Client: An isoleucine flanked by phenylalanines marks this site on a bacterial MerR family transcriptional regulator. Here are the sequences.

Target: SLMGALKLTIGQLAKQMGTTIRTLRYYDHIDLLKPSEYKDGGHRLYNVEDVRRLQQIQSLKFIGFSLKDISTLLEQG

Starting binder, a 78-residue minibinder: MNKYEEKAELLLDIVEILIKANASPKRLRKLIELIENFIEELKEARRKGEISPEVFKEVYKEAENMLKILRKIIEEKQ

In silico complex, binder last:
Amino acid sequence: SLMGALKLTIGQLAKQMGTTIRTLRYYDHIDLLKPSEYKDGGHRLYNVEDVRRLQQIQSLKFIGFSLKDISTLLEQG
Amino acid sequence: MNKYEEKAELLLDIVEILIKANASPKRLRKLIELIENFIEELKEARRKGEISPEVFKEVYKEAENMLKILRKIIEEKQ
């Protein structure tokens, strides 16, 4: 669909959000932020909801929550 | 929606998360710091002509309401 055509690569997301590819790979590994889609060769693609979730993670880190706490706060069930 | 309106919505989401989690006054004060920094960003954007007076007024009121709520909660926990 048209809404699914606008997605960011891991490098684009890292640059836009002031973080690193390594950090985003780690968030994927621990299931804190998983890309909405994986393309040919395992390339990670992030949609608008993923960007918003990363913004939430960054804000909660600033506030002083651990990654474990953040995972619990944002758990989707 | 412009980026300032989007950031206000994000901050409101965080306010709701922390209230629901019964976050400590220490964490609520850090959230206040985030909102205060956002207000300074808004003032700078208005000064530079990057947002209209109407957008500034609306978003500023939203941010002030968030601060009022958080400060009241902190007071009640102390």

How do they meet?

Consultant: The binder's first two helices lie against the target's Ile63, Phe62 and Phe65, reaching Leu60, Leu73 and the polar Gln55 and Gln56. All structures and binding outcomes here are computed, and none has been measured.

Client: The first round changes the binder by I17V, L18T and R27N. What happens?

Consultant: Ile17 rests on target Leu73, while Leu18 and Arg27 cover target Ile63 and Phe65. Predicted binding is much weaker, with no reliable placement of the binder. All three side chains shrink, probably uncovering hydrophobic surface, though their effects can't be separated.

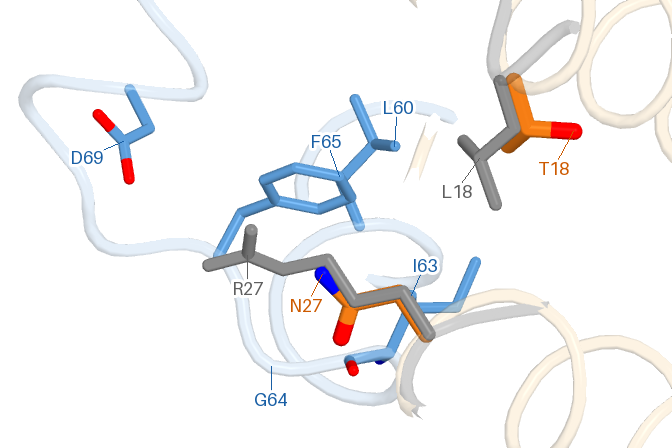
R27N and L18T are overlaid on the earlier pose near target Ile63 and Phe65, with old side chains gray, new ones orange and target residues blue. Throughout, dashed lines are the polar contacts of just the one model drawn; the text counts only contacts that most of the models share.

Client: What about N2T, E33Q and R46K?

Consultant: Only Glu33, in helix 2, steadily touches the target, at Phe62. The combination is predicted to bind more tightly and becomes the best design so far. Gln33 keeps that contact, while Thr2 and Lys46 make no steady ones. A neutral amide may suit the aromatic ring better than a charge, but no change is tested alone.

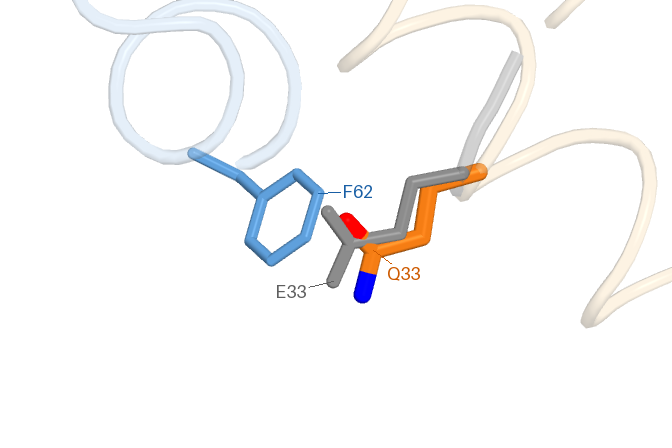
E33Q is shown beside target Phe62.

Client: Now I35V, on top of those three?

Consultant: Ile35, in helix 2, has no lasting target contact. The change is predicted to be tolerated, with about the same result, and isn't kept. Valine also stays off the interface, which likely explains this.

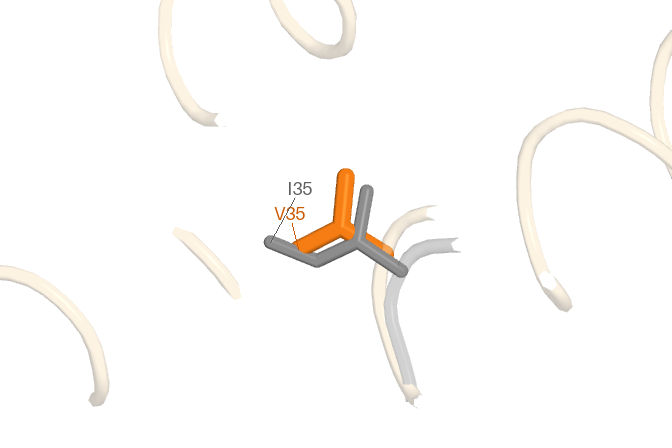
I35V is shown, with no target residue close enough to draw.

Client: And L10V with L12G and E54D?

Consultant: Leu10, in helix 1, lies against target Gln55 and Gln56; Leu12 and Glu54 have no steady partners there. This set is computed to be highly unfavorable, and no dependable complex emerges. Glycine may destabilize helix 1, but the other changes could contribute.

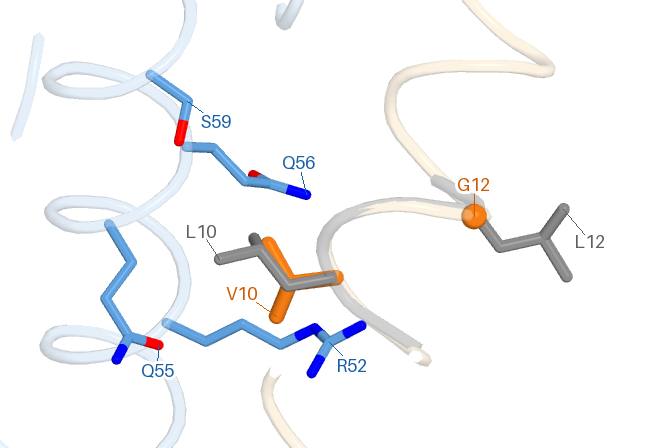
L10V and L12G are overlaid on the earlier pose near target Arg52, Gln55 and Gln56.

Client: How do L18N, R27E and L34K fare?

Consultant: Leu18 and Arg27 cover target Ile63 and Phe65, and Arg27 now also hydrogen-bonds to the target's Gly64 backbone. Leu34 meets target Ser59, Phe62 and Ile63. Together the changes are expected to reduce affinity sharply. The binder's position becomes uncertain, plausibly because polar and charged groups crowd a greasy patch.

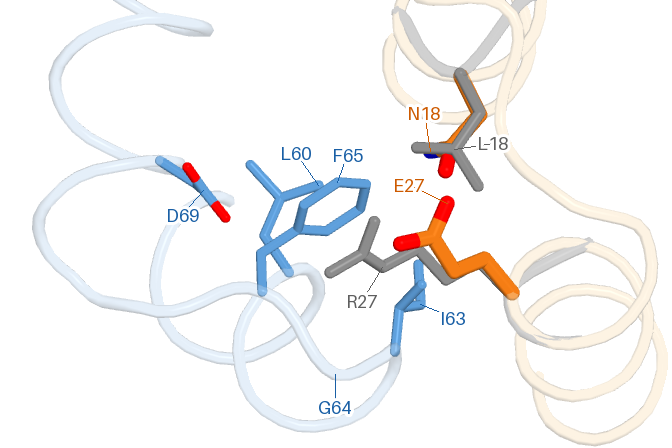
R27E and L18N are overlaid on the earlier pose near target Ile63, Gly64 and Phe65.

Client: What does I14Q do alone?

Consultant: Ile14, in helix 1, nestles among target Gln56, Ser59 and Leu60. Glutamine is predicted to be very damaging, leaving no trustworthy binding arrangement. Burying an amide against leucine probably costs water contacts without replacing isoleucine's snug fit.

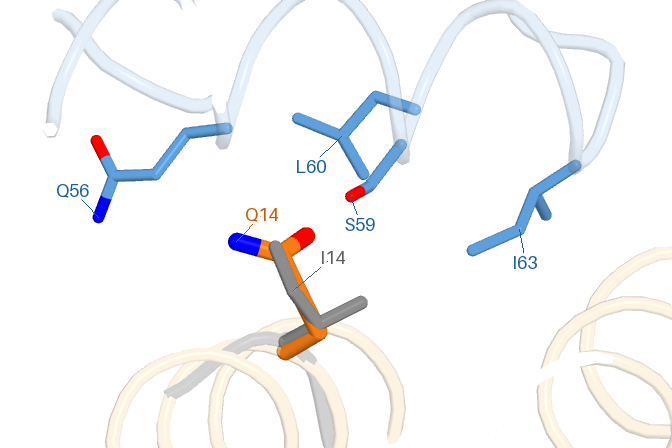
I14Q is overlaid on the earlier pose among target Gln56, Ser59 and Leu60.

Client: Suppose E5D is paired with L10V?

Consultant: Glu5 makes no steady target contact, and Leu10 leans on the target's Gln55 and Gln56. The pair is predicted to bind far more weakly, without a settled position. Aspartate and valine both favor helices less than the residues they replace, so together they might loosen helix 1.

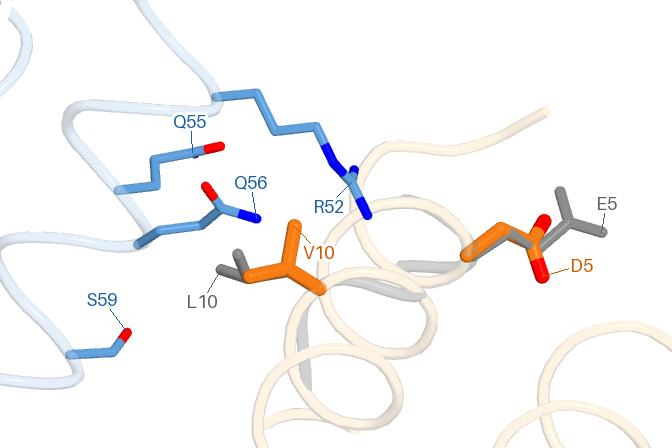
L10V and E5D are overlaid on the earlier pose near target Gln55 and Gln56.

Client: What about K30M?

Consultant: Lys30, in helix 2, lies across target Phe62 and Ile63. Predicted binding is much weaker. Methionine touches the same residues, but binder Gln33 leaves Phe62, and a backbone hydrogen bond between binder Glu9 and target Arg52 disappears. These shifts don't clearly explain so large a drop.

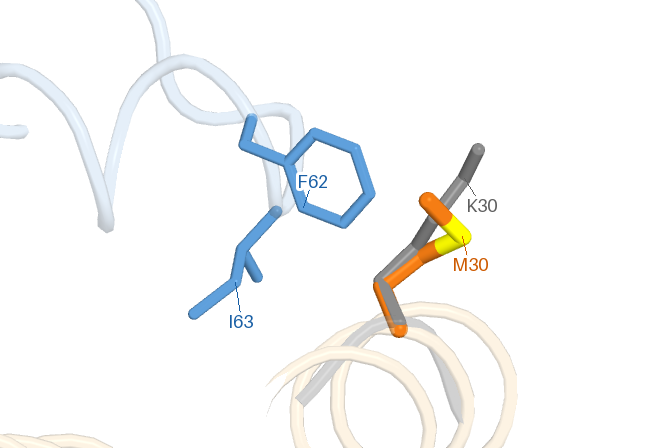
K30M is shown against target Phe62 and Ile63.

Client: And L10V with L31T?

Consultant: Leu10 contacts the target's two glutamines, and Leu31, in helix 2, presses on target Ile63. This pairing is computed to be strongly unfavorable, and the binder can't be placed with confidence. Short, polar threonine may cover Ile63 poorly, although its effect isn't isolated.

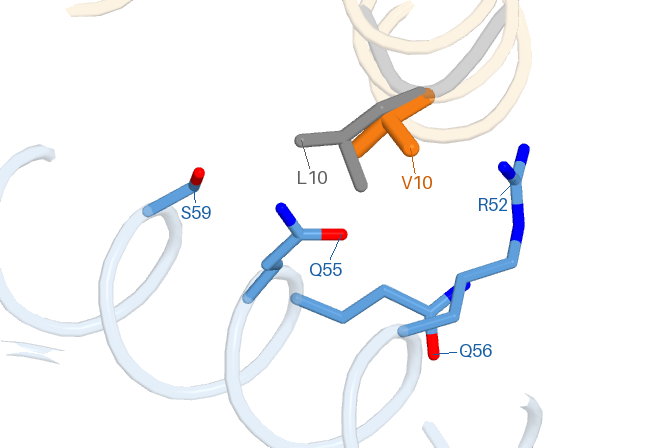
L10V is overlaid on the earlier pose near target Gln55 and Gln56.

Client: What comes of E6L?

Consultant: Glu6, in helix 1, only grazes target Arg52. Leucine is predicted to be advantageous, and this becomes the best design so far. It too just brushes Arg52, and the backbone hydrogen bond between binder Glu9 and that arginine is lost, so contacts don't explain the gain.

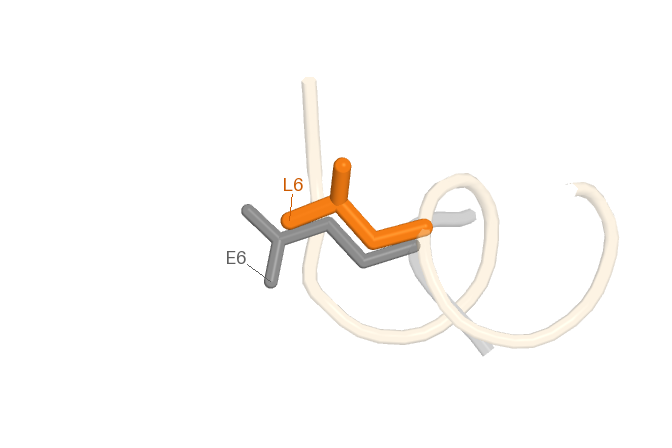
E6L is shown, with no target residue close enough to draw.

Client: With Leu6 carried forward, what about D13L?

Consultant: Asp13, in helix 1, forms a salt bridge with target Arg52. The change is expected to reduce affinity greatly, and no credible complex results. Leucine can neither pair with a charge nor hydrogen-bond through its side chain, which likely matters on this polar stretch.

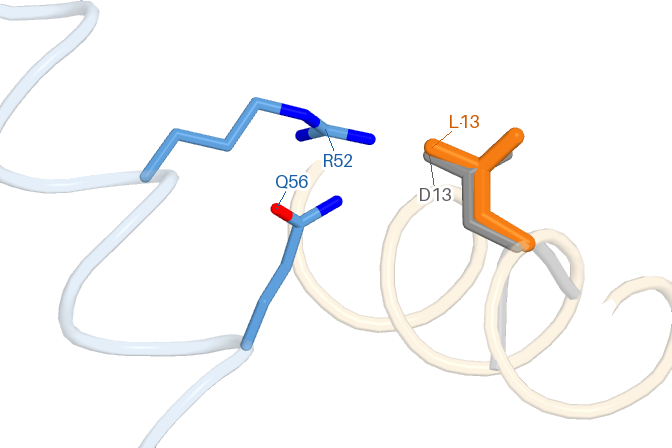
D13L is overlaid on the earlier pose near target Arg52 and Gln56.

Client: And D13Y, I14N and Q33Y together?

Consultant: Asp13 pairs with target Arg52, Ile14 fits against target Gln56, Ser59 and Leu60, and Gln33 touches target Phe62. Predicted binding falls steeply. Tyr13 lies on Gln56, Asn14 hydrogen-bonds to it, Tyr33 stays on Phe62, and binder Ile17 gains Leu60. These contacts apparently can't replace the salt bridge and Ile14's packing, consistent with the single changes at both positions.

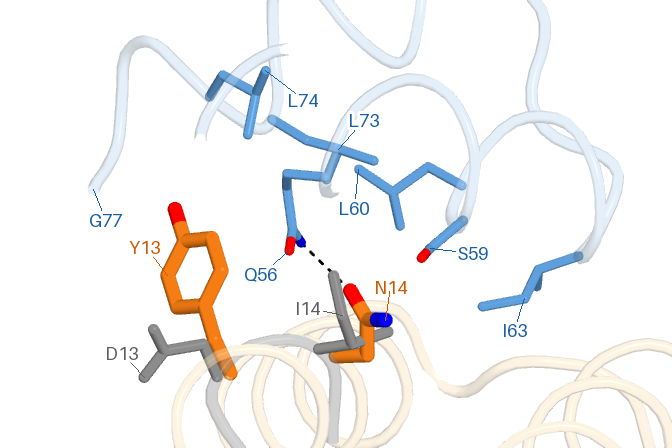
I14N and D13Y are shown near target Gln56, Ser59 and Leu60.

Client: How about I17W, R27F and L31V?

Consultant: Ile17 meets target Leu73, Leu31 meets target Ile63, and Arg27 spans the target's Ile63 to Phe65. The trio is predicted to be severely damaging, with no convincing placement. The rings may be too bulky and valine too short, and phenylalanine can't make Arg27's hydrogen bond to Gly64.

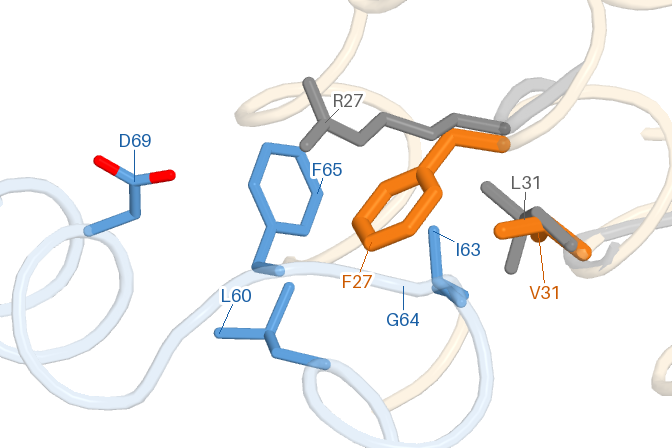
R27F and L31V are overlaid on the earlier pose near target Ile63, Gly64 and Phe65.

Client: What follows from A21L and R27L?

Consultant: Ala21, in helix 1, scarcely reaches target Leu73, while Arg27 lies along target Ile63, Gly64 and Phe65. The variant is predicted to bind much more weakly. It docks differently, with Leu21 against target Leu73 and Leu27 against Asp69 and Leu73. The added hydrophobic bulk may favor a poorer arrangement.

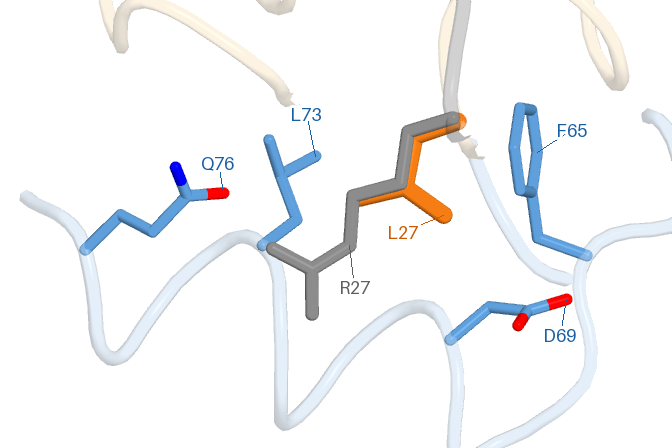
R27L is shown near target Asp69 and Leu73, with the old binder laid onto the new pose.

Client: And M1L?

Consultant: Met1, at the binder's tip, has no steady target contact. Predicted binding is essentially unchanged, so methionine stays. Leucine finds no partner either, presumably leaving the interface undisturbed.

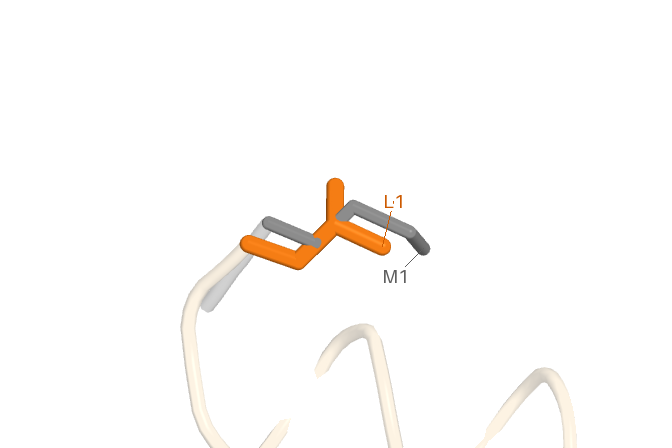
M1L is shown, with no target residue close enough to draw.

Client: What about I14A, R27K and L34I?

Consultant: Ile14 sits by target Gln56, Ser59 and Leu60, Arg27 by target Ile63 to Phe65, and Leu34 by target Ser59, Phe62 and Ile63. The set is computed to be very unfavorable. The binder shifts: Ala14 only skims Leu60 and Ile63, Lys27 forms a salt bridge with target Asp69, and Ile34 meets Ile63 and Phe65. Despite new packing elsewhere, binder Leu10 leaves the glutamines and Asp13 loses its salt bridge. Shrinking Ile14 may let the helices slide, though any of the changes could contribute.

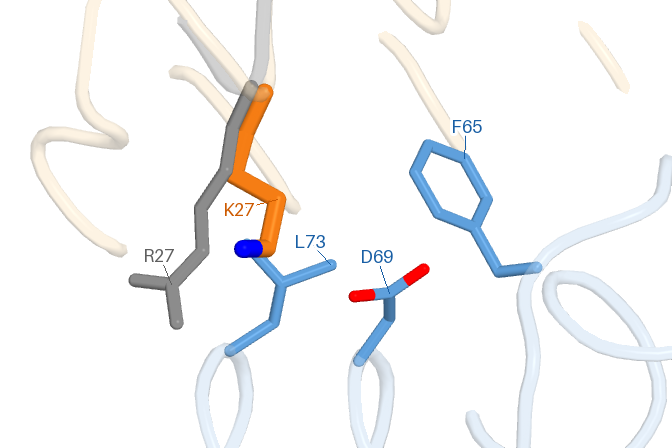
R27K is shown near target Phe65 and Asp69, with the old binder laid onto the new pose.

Client: And K7T with L10V?

Consultant: Lys7, in helix 1, has no steady target partner, and Leu10 rests on target Gln55 and Gln56. Predicted binding is stronger, and both changes are kept. Thr7 packs against Gln55 and hydrogen-bonds to it, while Val10 keeps both glutamines and adds target Arg52. Binder Leu6 settles onto Arg52, Asp13 hydrogen-bonds to Gln56, and Met1 makes a backbone hydrogen bond with target Ser1, although Arg27's bond to Gly64 goes.

Smaller side chains may let helix 1 sit closer. Since L10V also appears in three much weaker predictions, its effect seems to depend on the accompanying residues, and neither change earns the credit alone.

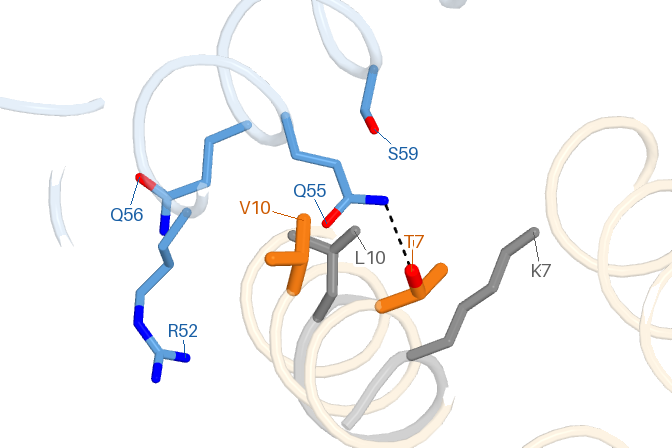
L10V and K7T are shown near target Arg52, Gln55 and Gln56.

Client: Which design is best overall?

Consultant: That one, carrying N2T, E6L, K7T, L10V, E33Q and R46K. It is predicted to bind far more tightly than the start, with a confidently modelled interface.

Its sequence: MTKYELTAEVLLDIVEILIKANASPKRLRKLIQLIENFIEELKEAKRKGEISPEVFKEVYKEAENMLKILRKIIEEKQ

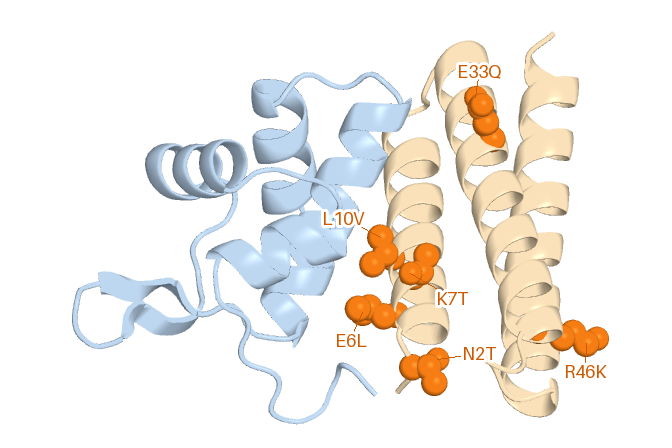
The whole final complex shows the target in pale blue, the binder in pale orange and side chains that differ from the start as orange spheres.

Client: So what does this target want from a binder?

Consultant: The predictions favor aliphatic side chains over its hydrophobic patch: binder Ile14 on Leu60, Ile17 on Leu73, Leu18 on Ile63 and Phe65, Leu31 on Ile63, and Leu34 on Phe62. Binder Arg27 and Lys30 border this patch with long, positively tipped side chains, and Gln33 rests on Phe62.

On the polar stretch, they favor compact Thr7 and Val10 together at target Gln55, with Leu6 against target Arg52 and Met3. Acidic residues belong here too: in the final model, binder Glu9 forms the salt bridge with Arg52, while Asp13 hydrogen-bonds to Gln56.

Single changes argue most clearly against glutamine at binder position 14, leucine at 13 and methionine at 30. With less certainty, because the changes come in groups, the predictions also argue against replacing Arg27 or making the hydrophobic contact residues polar or much bulkier.